# Swapping nanobody residues against AlkB

The target is listed as the alkylated DNA repair dioxygenase AlkB, and this sequence may cover just one domain.

Target: MTERFVSRHDEPLTSNDLEICQRALDGILARLKVGKDTEEAQRAAAIIIELYRQGVHQDKQLVELAAVARGVGNPD

Starting nanobody: QVQLVESGGGLVQPGGRLRLSCAASGFTTDYYVVQWYRQSPGTERELVAAIAVRYSLADYGDSVKGRFTISRDNAKTTVYLEMNSLKPEDTATYYCSAARGGVEYWGRGTQVTVSS

A model of the two together, with the target as the first chain:
Amino acid sequence: MTERFVSRHDEPLTSNDLEICQRALDGILARLKVGKDTEEAQRAAAIIIELYRQGVHQDKQLVELAAVARGVGNPD
Amino acid sequence: QVQLVESGGGLVQPGGRLRLSCAASGFTTDYYVVQWYRQSPGTERELVAAIAVRYSLADYGDSVKGRFTISRDNAKTTVYLEMNSLKPEDTATYYCSAARGGVEYWGRGTQVTVSS
């Protein structure tokens, strides 16, 4: 009984989805001081897309979780 | 003011290739998403592929993943859909659309026919 989150991967992300991912990527790249045409940017983009597919749909949450996944999140 | 023009459609045999183009004008930023949709008569429109042009963030429908590639030029004014290993079920009118902030703009479509 896990269908609620699994059924999303058979449809492509929509324009609204990609706009959210794009804003999140813009935020994490600015935080990391990384250029948009770098391998670091590509890795961050992949992390953000995967987080989005897993159900993280708010750009601020995407930025924070992607930063943690790359090991650059702020400690408390 | 925003205008989208599709081109590159045509008739091809199964296993063939086509490249569709979507020329976009009138956008003032690169914060927009281009989508390719397709529709056959009597069916609902299907989202095939999308690209957020600023970072080239792309995604694909499962039915075309591995066969179609969406990309854009360096100026971010033309988006391409490269279609390989075409099948009869890919026959449709293909439309590009562009979206920013919940507003969508649509092209007139280009016909792709895959037939022996």
């Amino acid at each position: 009984m896990t269908e609620r989150f699994v059924s999303r991967h058979d449809e492509p992300l929509t324009s609204n989805d990609l706009e959210i991912c794009q804003r999140a990527l813009d935020g994490i790249l600015a935080r990391l001081k990384v250029g948009k045409d770098t391998e670091e940017a590509q890795r961050a983009a992949a992390i953000i897309i995967e987080l989005y597919r897993q159900g993280v749909h708010q750009d601020k949450q995407l930025v924070e979780l992607a930063a943690v996944a790359r090991g650059v999140g702020n400690p408390d | 003011q925003v205008q989208l023009v599709e081109s590159g459609g045509g008739l091809v045999q199964p296993g063939g290739r086509l490249r569709l183009s979507c020329a976009a004008s009138g956008f003032t930023t690169d914060y927009y998403v281009v989508q390719w949709y397709r529709q056959s008569p009597g069916t609902e429109r299907e989202l095939v592929a999308a690209i957020a042009v600023r970072y080239s963030l792309a995604d694909y429908g499962d039915s075309v993943k591995g066969r179609f590639t969406i990309s854009r030029d360096n100026a971010k004014t033309t988006v391409y859909l490269e279609m390989n290993s075409l099948k009869p079920e890919d026959t449709a009118t293909y439309y590009c659309s562009a979206a920013r902030g919940g507003v969508e703009y649509w092209g007139r479509g280009t016909q792709v026919t895959v037939s022996s």

The site combines a loop (target H9 to T14), a helical stretch (S15 to L29), K36 in another loop, and further helical surface around A45, I49 and R53. Numbering is sequential along each chain, not an antibody scheme. All structures and effects on binding here are computed, not measured.

At the start, binder Y31, R54 and Y55 gather around target Q22 and D26, binder L57 lies against the helices, and binder D59 meets target L13 and R53. Each round makes swaps in the parent, the best nanobody so far, and only a better-ranked variant replaces it.

## Round 1: I51Y and Y55L

Swapping I51Y and Y55L together in CDR2 decreases predicted affinity. In the parent, I51 only grazes target L18, while Y55 lies against target Q22, L25, D26, L29 and K36 and hydrogen-bonds to D26. Leucine cannot make that bond, but the variant has no reliable pose and neither swap is isolated.

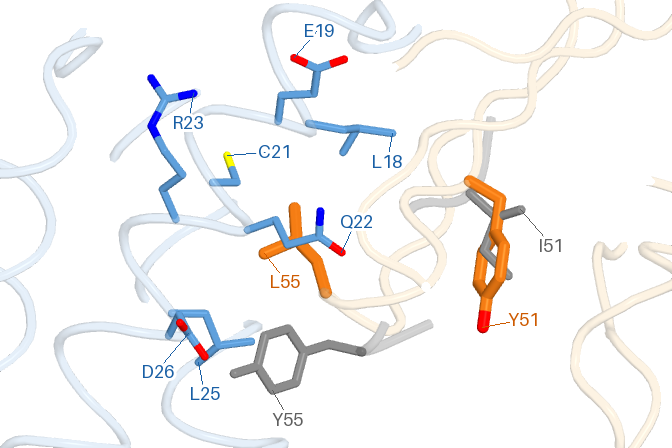
I51Y and Y55L overlaid on the parent's pose, with old side chains gray, new ones orange, and target residues including L18, Q22 and D26 blue. In every panel, a dashed line is a polar contact in that particular model; a bond that most other predictions lack is treated as absent in the text.

## Round 2: A50S

A50S in CDR2 leaves the ranking about level, so the parent stays. Alanine scarcely reaches target L13 and L18. The serine hydrogen-bonds to the L13 backbone, a gain perhaps offset by the cost of taking a hydroxyl out of water.

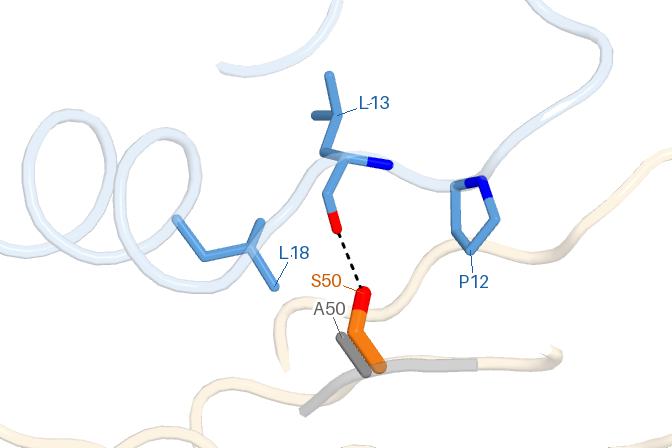
A50S beside target P12, L13 and L18.

## Round 3: L57I

With L57I in CDR2, the nanobody is predicted to bind worse. Leucine nestles against target C21, Q22, L25 and A45, whereas the variant cannot be placed with confidence. Isoleucine is similarly hydrophobic but branches closer to the backbone, which suggests that shape matters here.

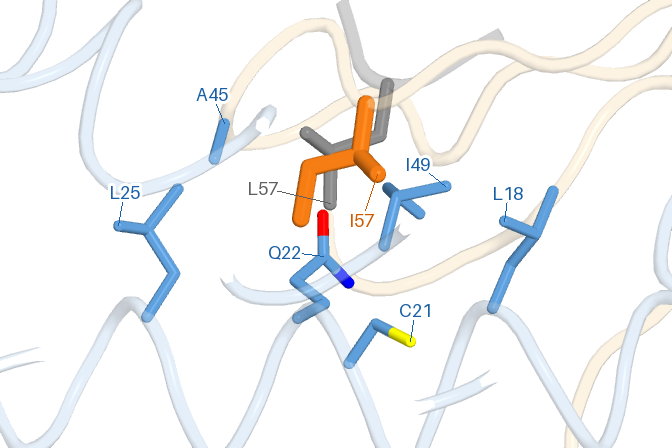
L57I with target C21, Q22, L25 and A45.

## Round 4: L57Q

L57Q ranks far worse. No dependable pose emerges, but glutamine would bring a polar amide onto the largely nonpolar patch that leucine covers, probably without suitable hydrogen-bond partners.

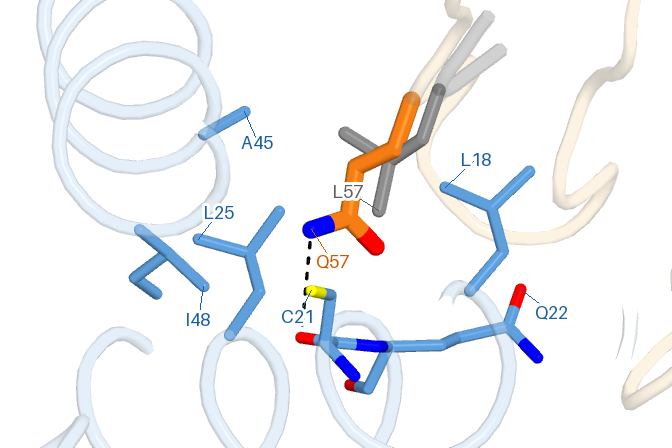
L57Q near target L18, C21, L25 and A45.

## Round 5: L57N

The calculation strongly disfavors L57N, and the pose is again uncertain. Both amides fare worse than isoleucine, so losing hydrophobic character at this position appears costlier than changing the branching.

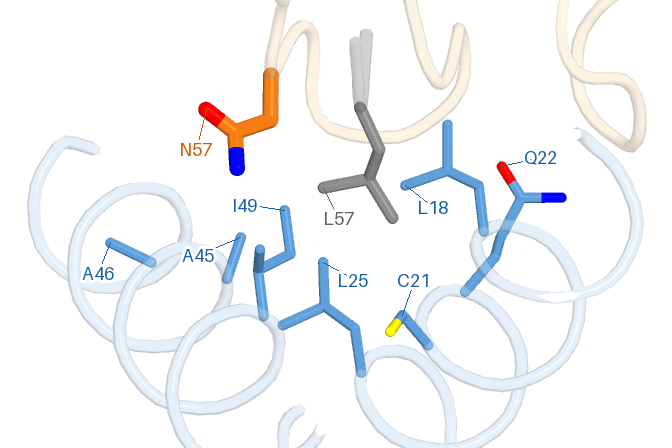
L57N among target L18, C21, A45 and I49.

## Round 6: Y32E

Y32E in CDR1 is predicted to impair binding. The tyrosine only brushes target Q22 and the variant has no trustworthy placement, so the contacts do not explain the loss.

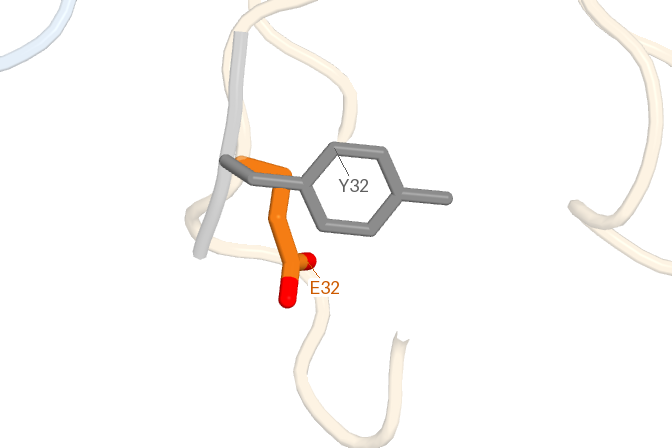
Y32E overlaid on the parent's pose, with no target residue near enough to draw.

## Round 7: V33I and Q35S

The CDR1 pair V33I and Q35S increases predicted affinity and becomes the parent. I33 keeps valine's packing against target S15 and L18 and also reaches E19. S35 gives up glutamine's packing and hydrogen bond at target S15, leaving no stable contact.

Elsewhere, binder L57 gains target L18 and I49 while leaving L25, and binder R54 loses its salt bridge to target D26. Added nonpolar packing may outweigh the lost polar bonds, though neither swap can be credited alone.

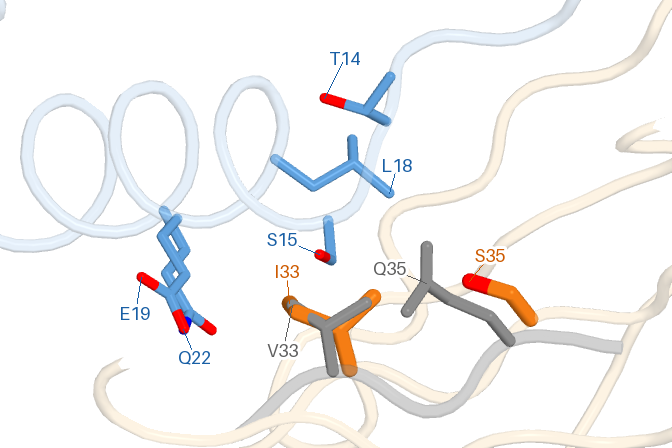
V33I and Q35S with target S15, L18 and E19.

## Round 8: Y31P

Predicted affinity decreases sharply with Y31P in CDR1. The parent's tyrosine rests against target Q22 and D26 and hydrogen-bonds to D26. The variant yields no convincing pose; proline cannot donate that bond and may also distort the loop.

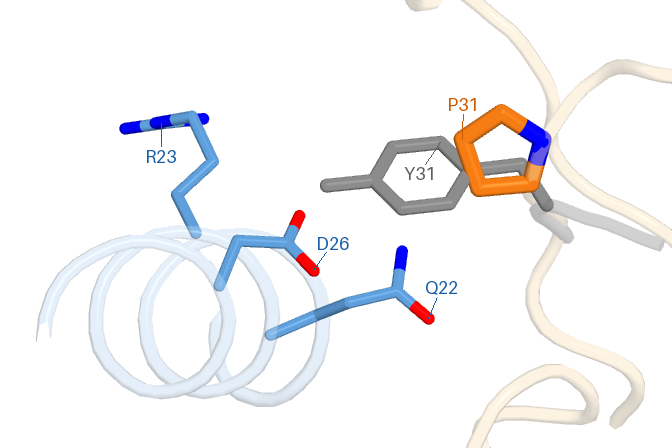
Y31P beside target Q22, R23 and D26.

## Round 9: Y31S and Y55D

Combined, Y31S and Y55D rank far worse, with no reliable complex. Both tyrosines hydrogen-bond to target D26 in the parent. The swaps remove their rings and would put a negative charge near that aspartate, and either change could contribute.

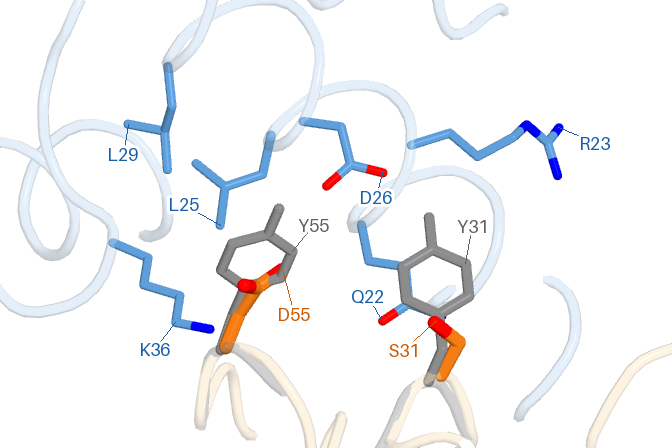
Y31S and Y55D overlaid on the parent's pose near target Q22, D26 and K36.

## Round 10: A50F and D59A

The CDR2 swaps A50F and D59A are predicted to impair binding severely. D59 hydrogen-bonds to the backbone of target L13 and forms a salt bridge with target R53, neither of which an alanine side chain can do. Phenylalanine might also crowd target L13 and L18. The pose is unresolved, and the two effects cannot be separated.

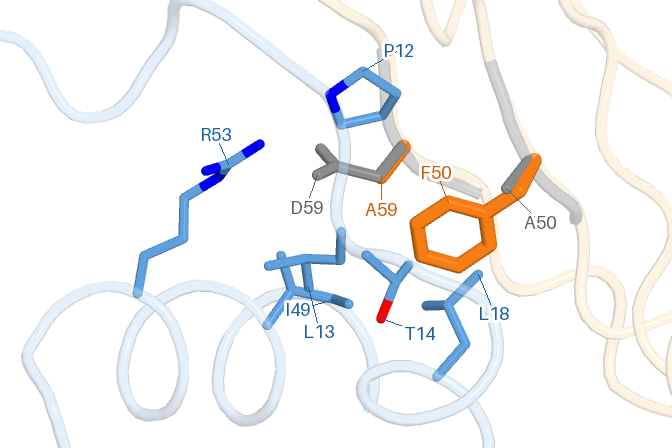
A50F and D59A superimposed on the parent's pose near target L13, L18 and R53.

## Round 11: Y55I

Y55I ranks worse. Isoleucine still touches target Q22, L25 and K36, but loses L29 and D26, including the hydrogen bond. Binder Y31 also lets go of target D26, and binder K65 approaches the like-charged target R53. Binder R54 recovers its D26 salt bridge, which apparently does not compensate.

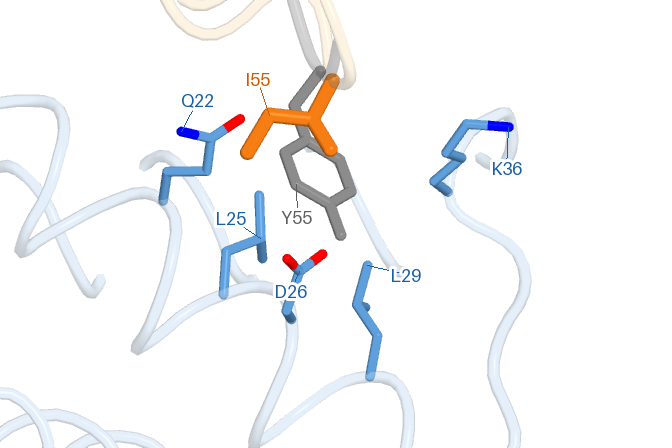
Y55I with target Q22, L25, D26, L29 and K36.

## Round 12: Y55G

Y55G is predicted to bind far worse, and no pose is well supported. Glycine lacks even the partial packing that isoleucine offers, a plausible reason for the larger loss, and may loosen CDR2.

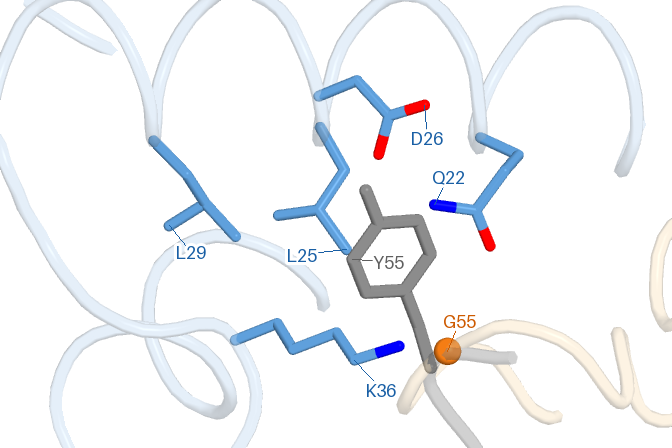
Y55G facing target Q22, L25, D26, L29 and K36.

## Round 13: Y31R

Y31R is favored by the calculation and is carried forward. Tyrosine's hydrogen bond to target D26 gives way to a salt bridge, and the R31 backbone hydrogen-bonds to target Q22. Binder R54 also regains its Q22 packing and D26 salt bridge. A long, positive side chain at position 31 seems well suited to this acidic spot.

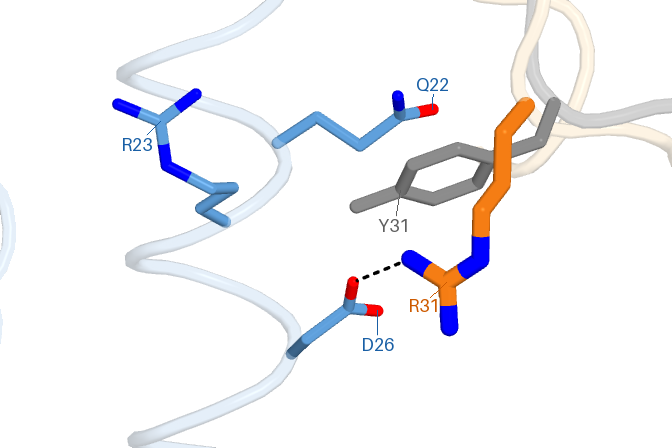
Y31R beside target Q22, R23 and D26.

## Round 14: A50P

Predicted affinity is essentially unchanged by A50P, which is not kept. Proline packs against target P12 and L18, where alanine makes little contact. However, binder R31 loses its salt bridge to target D26, and binder L47 and R54 lose packing against target T14 and Q22, respectively. The gains and losses may cancel.

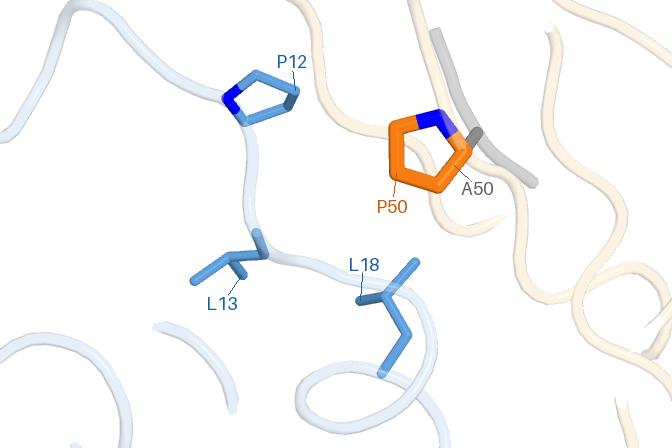
A50P with target P12, L13 and L18.

## Round 15: Y55R

Y55R is strongly disfavored by the calculation, and the variant finds no dependable pose. Although target D26 is nearby, positive charge does not appear to replace tyrosine's broad packing. Arginine may also sit poorly beside the target's nonpolar L25 and L29 and positive K36.

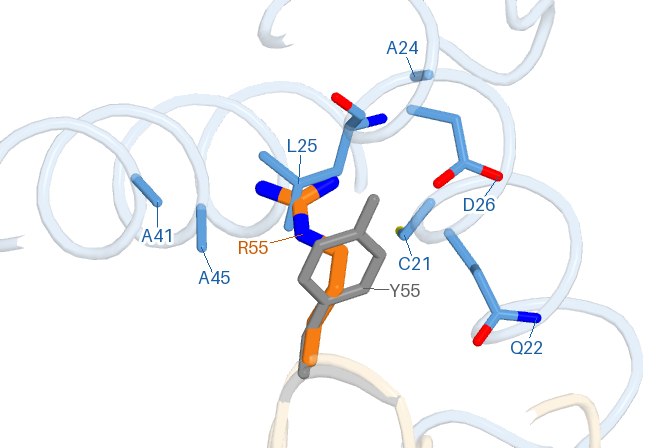
Y55R overlaid on the parent's pose near target Q22, L25 and D26.

## Round 16: L57N

Repeated on the current parent, L57N again ranks far worse. Leucine now rests against target L18 and I49, both hydrophobic. The variant's placement is uncertain, but a short polar amide probably suits these neighbors no better than the earlier ones.

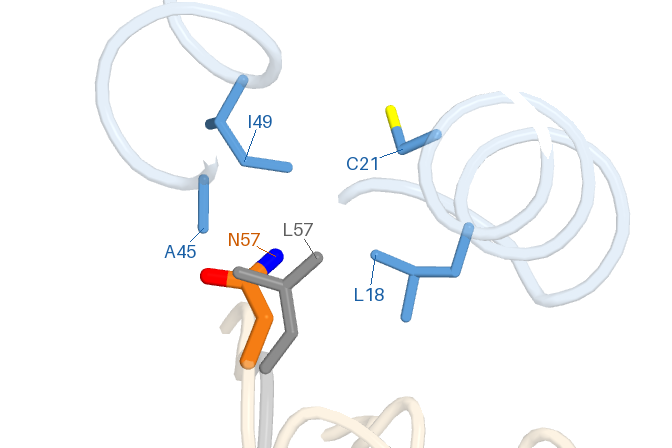
L57N superimposed on the parent's pose with target L18, C21, A45 and I49.

## Round 17: A52Y and R100K

A52Y in CDR2 with R100K in CDR3 greatly decreases predicted affinity. A52 only skims target L18 and Q22, and R100 hardly reaches target E19. Tyrosine may be too bulky for the space, but with paired swaps and no credible pose, the cause remains open.

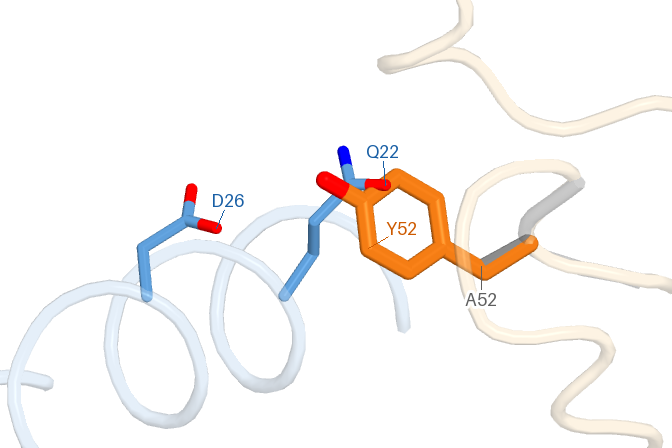
A52Y overlaid on the parent's pose near target Q22 and D26.

## Round 18: D30S

D30S in CDR1 is predicted to bind worse. In this parent, D30 no longer has its starting salt bridge to target K36, and both aspartate and serine merely graze target Q22. Binder R54 shifts its packing from Q22 to K36. These contacts do not clearly explain the decline.

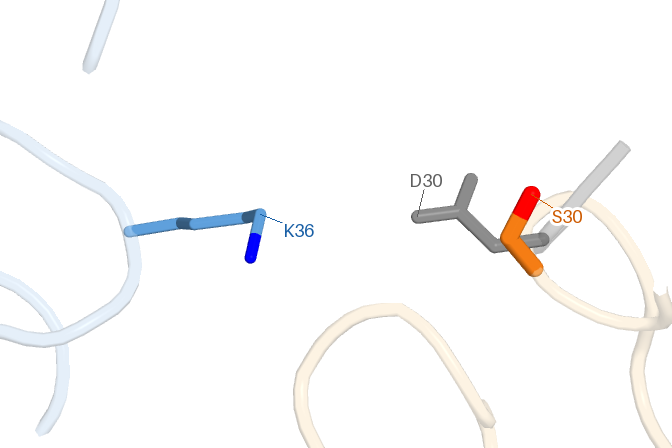
D30S with target K36.

## Round 19: R54F

R54F in CDR2 is predicted to improve binding and is kept. Arginine's packing against target Q22 and salt bridge to D26 are exchanged for phenylalanine packing against target K36. The ring may suit the nonpolar part of the lysine, while binder R31 still pairs with D26. The gain comes despite binder R72 now lying near the like-charged K36.

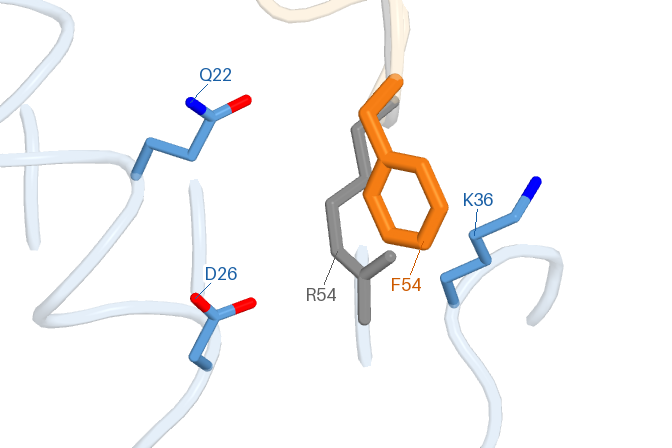
R54F with target Q22, D26 and K36.

## The resulting design

The best design is the round 19 variant, carrying Y31R, V33I, Q35S and R54F. It ranks far better than the start, and its interface is predicted with confidence.

Final nanobody: QVQLVESGGGLVQPGGRLRLSCAASGFTTDRYIVSWYRQSPGTERELVAAIAVFYSLADYGDSVKGRFTISRDNAKTTVYLEMNSLKPEDTATYYCSAARGGVEYWGRGTQVTVSS

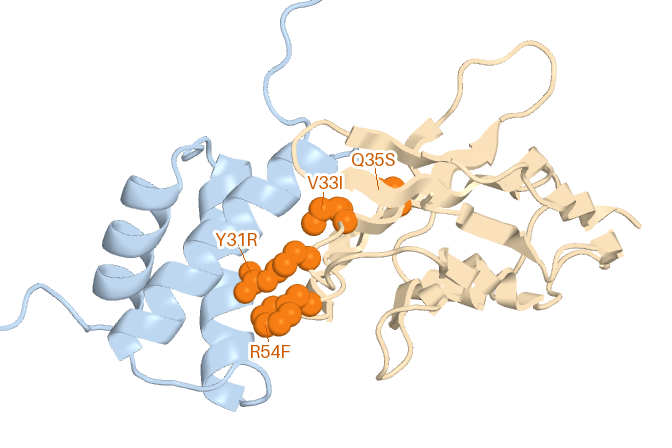
The whole final complex, with the target pale blue, the binder pale orange and side chains that differ from the start as orange spheres.

## What this target wants

The predictions favor an interface built around binder Y55 and L57. Tyrosine at 55 combines broad packing with a hydrogen bond to target D26, and leucine at 57 fits against target L18 and I49. Every replacement tried at either position ranks worse.

Around them, the calculation prefers arginine at 31 facing target D26, phenylalanine at 54 against target K36, and aspartate over serine at 30. Isoleucine at 33 with serine at 35 is favored as a pair. Binder D59 links target L13 and R53 and looks worth keeping, although it is never changed alone. Position 50 tolerates serine or proline without benefit.

The predictions argue against polar amides at 57, glycine or arginine at 55, proline at 31 and glutamate at 32. Large aromatics at 50 to 52 are also suspect, though that evidence comes only from paired swaps.